Scientist: The surface this nanobody covers is a helix and a neighbouring loop on a DUF5655 domain-containing protein from Xanthomonadaceae.

The target sequence is: MPPVWICPDCGRTFNRANVRHSCGTGDRAAMLANKPANLVALYEELERTAKAYGDIEIVAKDRYALFRTTRIFADVVFMKDVLRLALQLDRVVEHPLFFKTVQDPRGRVQQVAKLHDLAELRAIEPYLRQAHRYATT

The starting binder is: QWQLVESGGGLVQAGGSLRLSCTASGFTRRPSLSGWYRQTAGNEREWVAFIDNEGNTTYADSVKGRFTISRDNAKNTVYLQMNSLKPEDTAVYYCAAYVLESGKYYIYWGQGTPVTVSS

Predicted complex (target, then binder):
């Protein structure tokens, strides 16, 4: 397959031309600036947890971060008093913290949770690991 | 009428072990997520461990490697095996259950079982 496209703005390469993507890696320090201390602490624990699974890339924008291997497996949004975490999985999961499910035609499933504290992060941590595994296979 | 009944608490020497039990009855559905919290005087409840309906387990860093959460579905009972106990594990331990009712999850608490670890 040809290496098809190099984004003229950020220099990343993709398999298809004009792929919508998070251009550049962002600025982690800027993302965390002026966020509530409890959400920063929760985000840092989420980040540490995901990094322990293996090599990942984190793209930090103003209010959100994208976690990826070859594909995005999680996205994290700083909201007023919660972190909104979306996980890319290969199945629907019945779980108290997943309040929204988005299913695509390929069978990929986005499970979305709002995390207020460490206990809630730990309750869905098994699915964060599964999302990472799904994105590496 | 639902119940969550904890048992197994007590006084134990540092380095010792205890096994806590939490038996659920009277719920229309089995809990989707079960866990243990603990509380010391003057502090908020601290999360300890979870087990979900797929059998996945997670633990607070302070207890990882020493505590094991497990479930016996035939008895509707969740256990917390506490090994290598330390004085800082002294607390009232509460069972928590997340149950789906009418499309919403509710958290239910047991009455608590005291655990004292003496040095």
């Amino acid at each position: 397959m040809p290496p098809v496209w190099i984004c003229p703005d950020c220099g990343r390469t993709f398999n298809r031309a004009n792929v919508r993507h998070s251009c550049g890696t962002g600025d982690r320090a800027a993302m965390l600036a002026n966020k509530p201390a409890n959400l920063v602490a929760l985000y840092e624990e989420l980040e540490r947890t995901a990094k322990a699974y293996g090599d990942i890339e984190i793209v930090a924008k103003d209010r959100y971060a994208l976690f990826r291997t070859t594909r995005i497996f999680a996205d994290v949004v700083f909201m007023k008093d919660v972190l909104r975490l979306a996980l890319q999985l290969d199945r629907v999961v019945e779980h108290p913290l997943f309040f929204k499910t988005v299913q695509d035609p390929r069978g990929r499933v986005q499970q979305v949770a709002k995390l207020h504290d460490l206990a809630e992060l730990r309750a869905i941590e098994p699915y964060l690991r599964q999302a990472h595994r799904y994105a590496t296979t | 009428q639902w119940q969550l009944v904890e048992s197994g608490g007590g006084l134990v020497q540092a380095g010792g072990s205890l096994r806590l039990s939490c038996t659920a009855s009277g719920f229309t559905r089995r809990p989707s997520l079960s866990g243990w919290y603990r509380q010391t005087a003057g502090n908020e409840r601290e999360w300890v461990a979870f087990i979900d309906n797929e059998g996945n387990t997670t633990y607070a860093d302070s207890v990882k490697g020493r505590f094991t959460i497990s479930r016996d579905n035939a008895k509707n009972t969740v256990y917390l095996q506490m090994n290598s106990l330390k004085p800082e594990d002294t607390a009232v331990y509460y069972c928590a259950a997340y149950v789906l009712e009418s499309g919403k999850y509710y958290i239910y608490w047991g009455q608590g079982t005291p655990v004292t670890v003496s040095s």

How do they meet?

Colleague: The structures and binding effects are all computed, with no experimental measurement behind them. Numbering runs sequentially along each chain, without an antibody scheme. Binder S32 and L33 in CDR1 and Y98 and Y105 in CDR3 gather around P96 in the target's loop. Framework W47 and several CDR2 residues lie along the target's helix, from A119 to Y127. Each step is compared with the reference, the best design so far.

Scientist: What would you anticipate from Y105K in the binder's CDR3?

Colleague: A large improvement in predicted binding. The tyrosine rests against target H95 and P96, whereas the lysine forms a salt bridge with target E120. Binder L33 also gains contact with target A123, and binder L100 with P96, while S32 loses its own. The charge pair plausibly helps seat the binder across loop and helix. This variant becomes the reference.

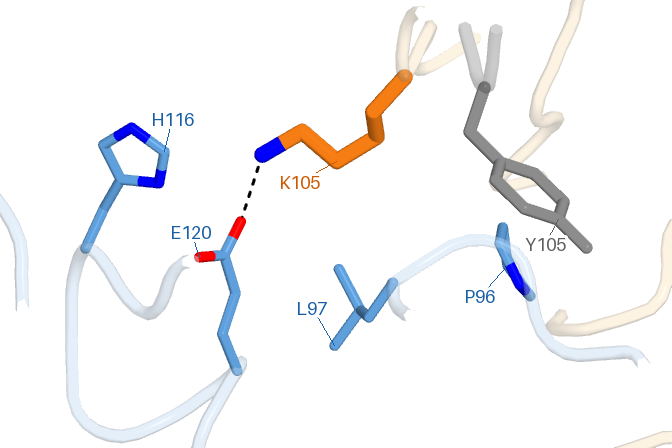
Y105K near target H116, E120 and P96, with the old binder laid onto the new pose, the old side chain gray, the new one orange and target residues blue. Only one of the repeated predictions is pictured each time, with dashes for its possible hydrogen bonds; the text follows the consensus of the predictions, so the two can differ.

Scientist: True or false: N56F/T58S in CDR2 weakens predicted binding.

Colleague: False, it is predicted to strengthen it. F56 gives up the asparagine's hydrogen bond to target Y127 but lies against both P126 and Y127, rings that should suit an aromatic partner. S58 keeps the threonine's contact with target R122 and loses P126. Neither edit can be credited alone, and both are carried forward.

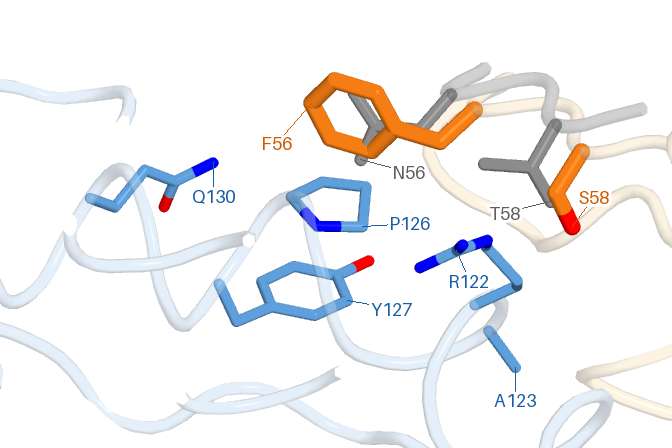
N56F/T58S beside target R122, P126 and Y127.

Scientist: Say whether D52K/E54R, also in CDR2, raises binding.

Colleague: It doesn't; predicted binding falls sharply. In the reference, D52 hydrogen-bonds to target Y127, and E54 touches that ring while forming a salt bridge with target R91. The variant cannot be placed reliably, so its contacts are unknown. Replacing acids with long, positive side chains near an arginine probably turns attraction into repulsion.

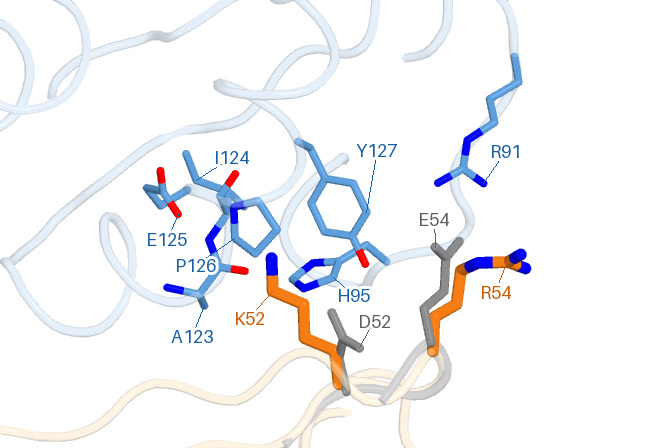
D52K/E54R laid onto the earlier design's pose, near target R91, H95 and Y127.

Scientist: What do you expect from Y98L in CDR3?

Colleague: Essentially no change in predicted binding. Leucine keeps the contact with target P96 and adds L97. Binder L33 trades P96 for target H95 and L97, binder K105 gains a hydrogen bond to target H116, and binder F50 loses target A123. The tyrosine ring seems dispensable, but with no clear gain the reference keeps it.

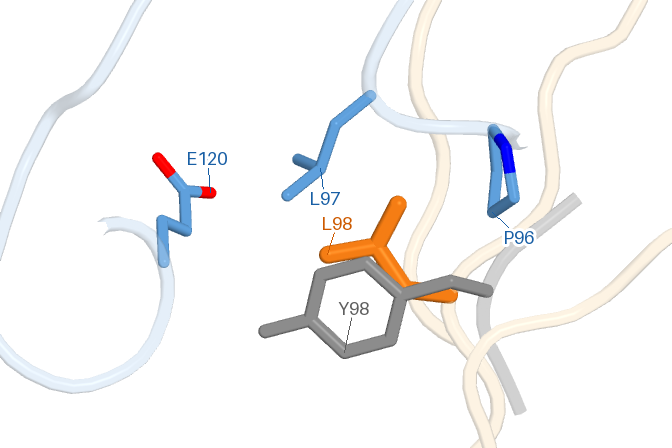
Y98L beside target P96, L97 and E120.

Scientist: True or false: F50V/L100N makes a weaker binder.

Colleague: True, it is predicted to be much weaker. In the reference, F50 in CDR2 covers target A119 and A123, and L100 in CDR3 sits against target P96 and F99. No dependable arrangement emerges for the variant. Valine may be too short to reach the alanines, and asparagine too polar for its patch, but this step cannot divide the blame.

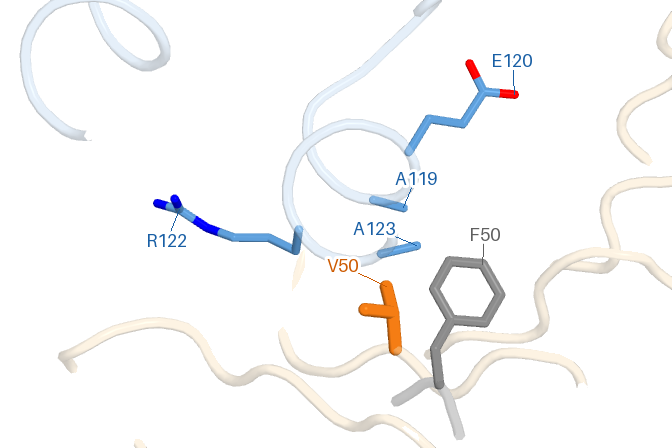
F50V with target A119, R122 and A123.

Scientist: Does F56Y/S58K in CDR2 raise binding?

Colleague: No, it lowers it in the prediction. Y56 retains the contacts with target P126 and Y127 and adds a hydrogen bond to Q130. K58 keeps target R122, reaches P126 and forms a salt bridge with E125, while binder K105 gains a hydrogen bond to target H116. These added contacts don't explain the decline. The reference keeps F56 and S58.

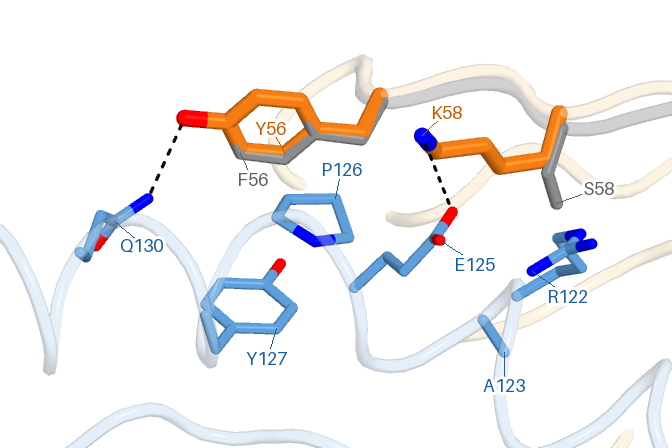
F56Y/S58K near target R122, E125, P126, Y127 and Q130.

Scientist: Suppose K105Y puts the tyrosine back in CDR3. What would follow?

Colleague: A large computed decline. The salt bridge to target E120 disappears, and the ring returns to H95 and P96. Binder S32 regains P96, but binder L33 loses target A123, and binder L100 loses target P96 and F99. This mirrors the first step and suggests that the lysine supports the neighbouring hydrophobic contacts as well as supplying a charge.

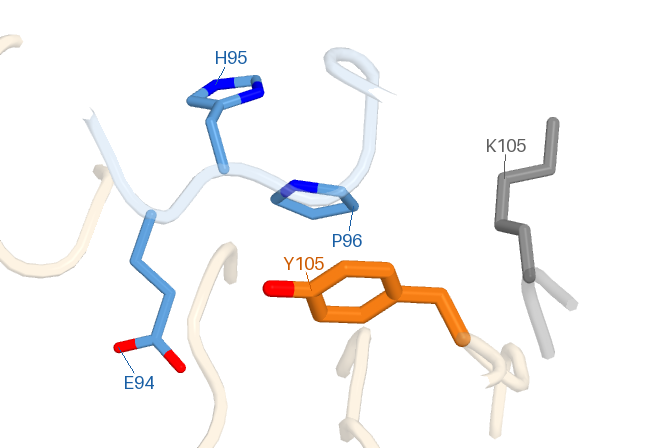
K105Y near target E94, H95 and P96, with the old binder laid onto the new pose.

Scientist: True or false: L33T/L100N, in CDR1 and CDR3, weakens binding.

Colleague: True, and by a wide predicted margin. L33 spans target P96 and A123, whereas threonine reaches only P96. N100 leaves target P96 and F99 and merely grazes E94. The binder shifts, making some new contacts while CDR2 loses others with the target's helix. The leucines probably help hold it in register, though their effects aren't separated here.

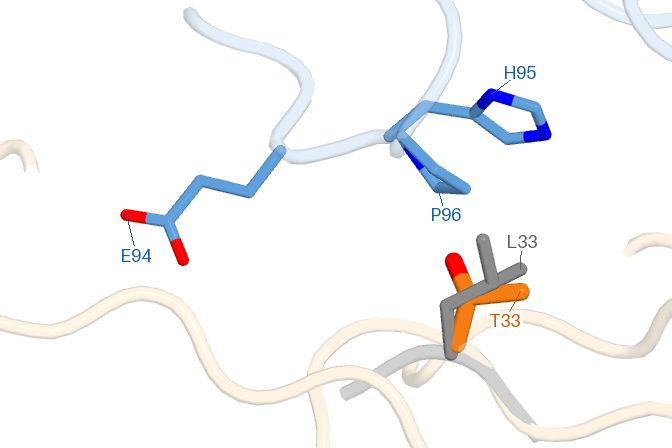
L33T near target E94, H95 and P96, with the old binder laid onto the new pose.

Scientist: Say whether F50P in CDR2 raises binding.

Colleague: It doesn't; modelled binding drops steeply. The ring that covers target A119 and A123 is gone, and the variant's position is uncertain. Small alanines leave room that a bulky side chain can fill. Proline may also distort the binder's strand, so lost packing need not be the whole cause.

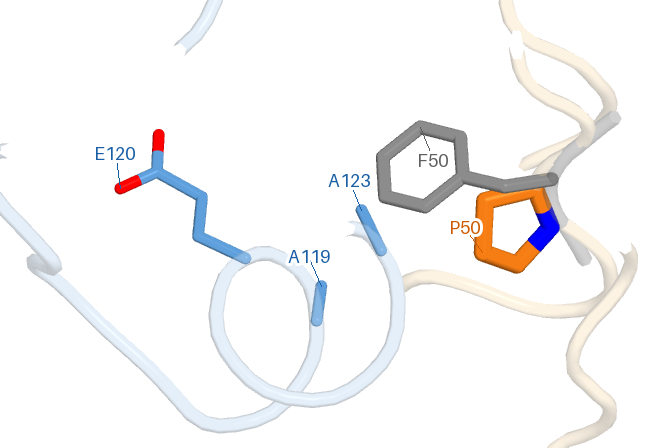
F50P laid onto the earlier design's pose, beside target A119, E120 and A123.

Scientist: What outcome would you anticipate for D52E in CDR2?

Colleague: A large decline in predicted binding. Aspartate hydrogen-bonds to target Y127, while the glutamate variant has no trustworthy placement to inspect. The charge is unchanged and the side chain is just one methylene longer, so I infer that this site demands a particular reach as well as suitable chemistry.

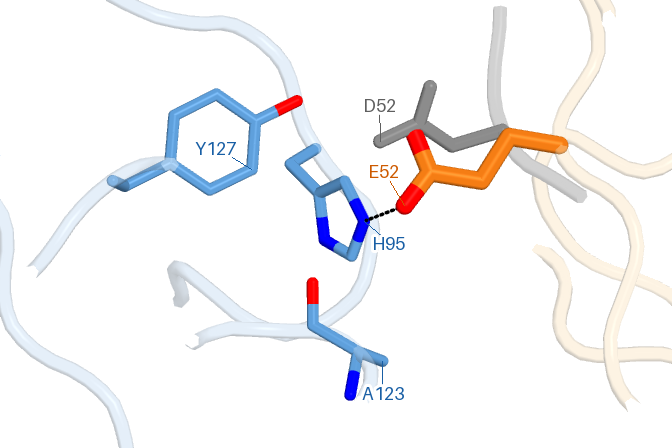
D52E with target H95, A123 and Y127.

Scientist: True or false: S58E/L100Y, in CDR2 and CDR3, gives a weaker binder.

Colleague: True, far weaker as computed. The reference has S58 against target R122 and L100 against target P96 and F99, but the variant's contacts can't be assigned. Tyrosine might crowd the loop, and glutamate might be repelled by target E125 despite the nearby arginine. Either edit could be responsible.

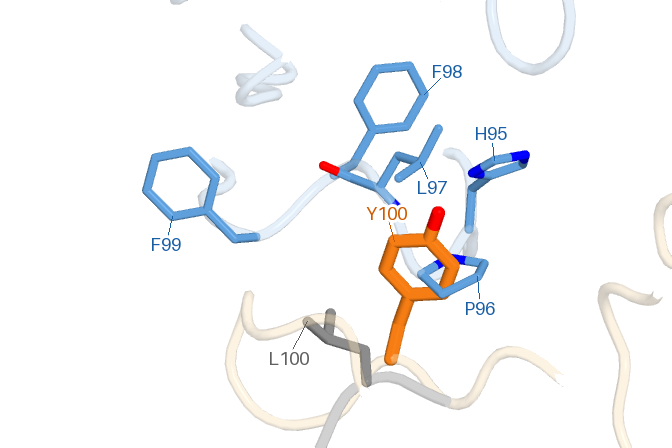
L100Y laid onto the earlier design's pose, near target P96, F98 and F99.

Scientist: Does E54Q in CDR2 increase binding?

Colleague: No, it is predicted to reduce it. Glutamine still lies against target Y127 but loses the salt bridge to R91. Binder S32 gains contact with target P96, and binder N53 a hydrogen bond to the backbone of target E94, without making up the difference. Since glutamine and glutamate are similar in size, the charge is probably what counts.

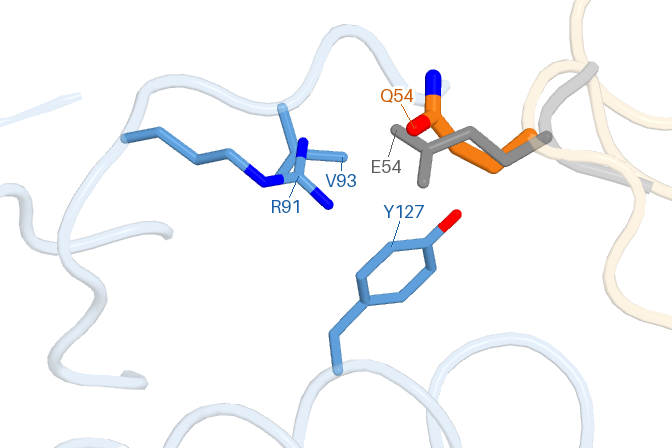
E54Q beside target R91, V93 and Y127.

Scientist: What would G103R in CDR3 do?

Colleague: Essentially nothing to predicted binding. Glycine and arginine alike only brush target F99. The position appears to sit at the rim, where a long side chain can stay in solvent. The reference keeps G103.

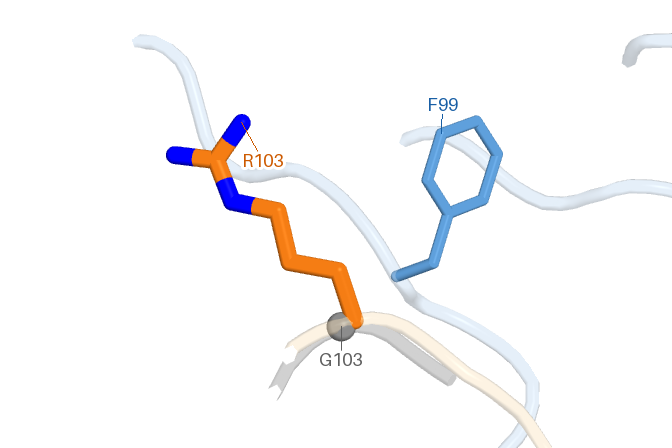
G103R near target F99.

Scientist: True or false: L100I in CDR3 makes a weaker binder.

Colleague: True, it is predicted to be far weaker. Leucine touches target P96 and F99, while isoleucine keeps only P96. Binder S32 picks up target P96, and binder E54 comes away from target Y127. The two side chains are equal in size and both hydrophobic, so the position of the branch probably matters for reaching F99. L100 stays in the reference.

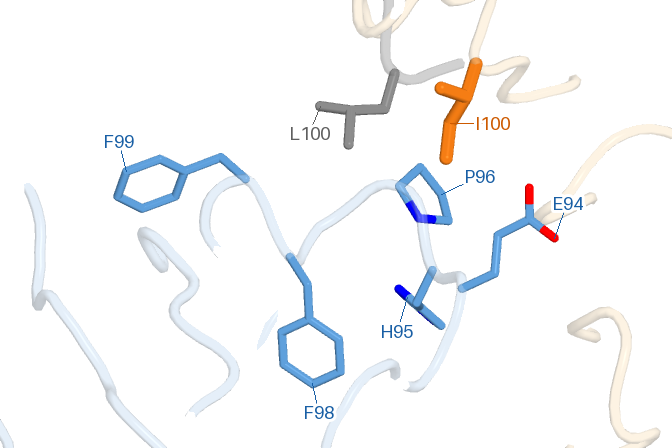
L100I near target H95, P96 and F99.

Scientist: Say whether S32G in CDR1 raises binding.

Colleague: It does; predicted binding gets stronger. Serine only skims target H95 and P96, and glycine only skims P96, but the adjacent binder L33 now reaches H95. Removing the side chain, or freeing the backbone, may let that leucine settle closer. S32G joins the reference.

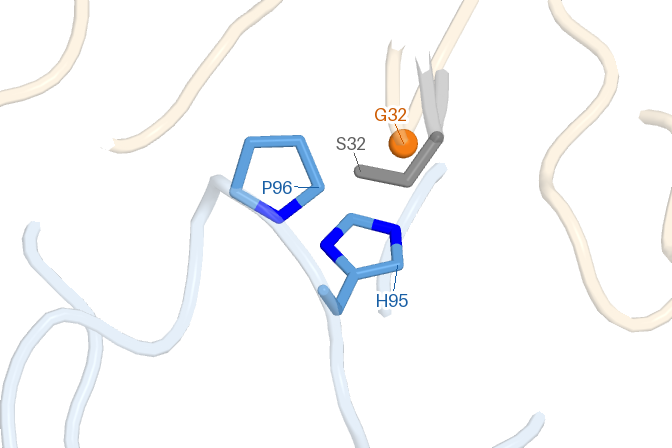
S32G beside target H95 and P96.

Scientist: What would you anticipate from G103D in CDR3?

Colleague: Essentially no change in computed binding. Aspartate, like glycine, hardly meets target F99. With neither a positive nor a negative charge making a difference, this position seems to contribute little to the interface. The reference again keeps glycine.

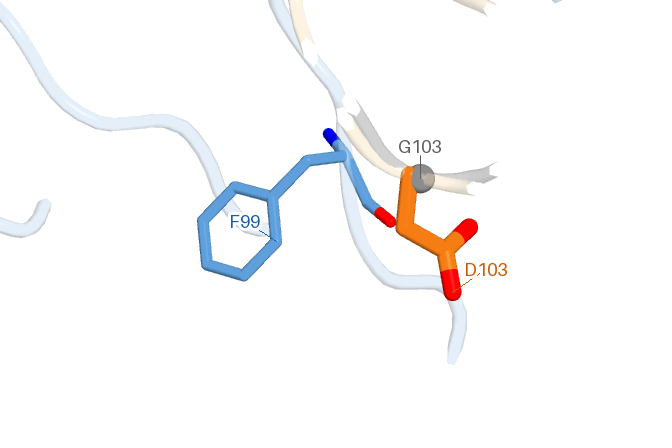
G103D near target F99.

Scientist: True or false: F56P/L100R, in CDR2 and CDR3, weakens binding.

Colleague: True, modelled binding becomes weaker. Proline keeps target P126 but loses Y127. Arginine retains the leucine's contacts with target P96 and F99, adds F98, and hydrogen-bonds to the backbone of P96 and F98. Binder D52 exchanges its packing against target H95 for a hydrogen bond and now lies against Y127. The lost aromatic contact or proline's rigid backbone may outweigh the new bonds, but the arginine could have a cost of its own. Neither edit is kept.

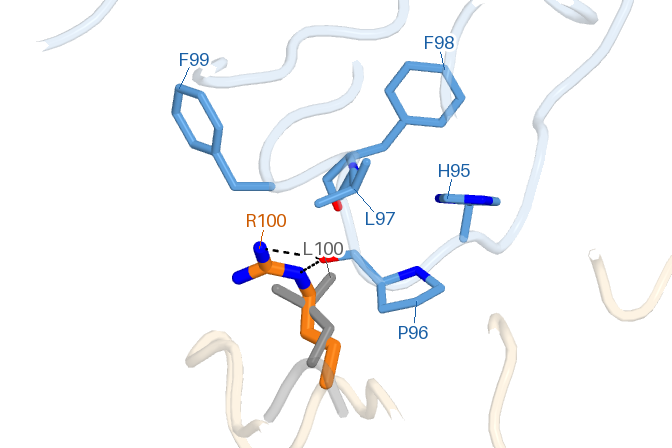
L100R beside target P96, F98 and F99.

Scientist: Which design ranks best overall?

Colleague: The one carrying S32G/N56F/T58S/Y105K. It is predicted to bind far better than the start, and its interface is modelled with confidence.

Its sequence is: QWQLVESGGGLVQAGGSLRLSCTASGFTRRPGLSGWYRQTAGNEREWVAFIDNEGFTSYADSVKGRFTISRDNAKNTVYLQMNSLKPEDTAVYYCAAYVLESGKKYIYWGQGTPVTVSS

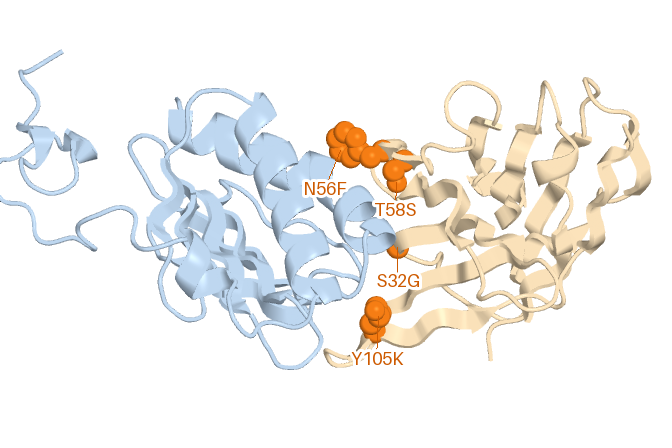
The whole final complex, with the target pale blue, the binder pale orange and the side chains that differ from the start as orange spheres.

Scientist: So what does this target want from a binder?

Colleague: The predictions favor a closely fitted hydrophobic centre with complementary charges beside it. Along the target's helix, that means aromatic side chains on the binder: W47 against A119 and R122, F50 over A119 and A123, and F56 against P126 and Y127, accompanied by a small S58. At the target's loop, they favor leucines, with binder L33 linking H95 and P96 to A123, and binder L100 reaching P96 and F99. Glycine is preferred to serine at binder position 32. The favored charges are binder K105 for target E120 and binder E54 for target R91, with the short binder D52 hydrogen-bonding to target Y127.

Binder position 98 accepts tyrosine or leucine, and 103 tolerates either charge. The predictions argue against tyrosine at 105, proline at 50, a longer side chain at 52, losing the acid at 54, and even the small change of shape to isoleucine at 100. Extra hydrogen bonds or salt bridges alone are no assurance of better predicted binding.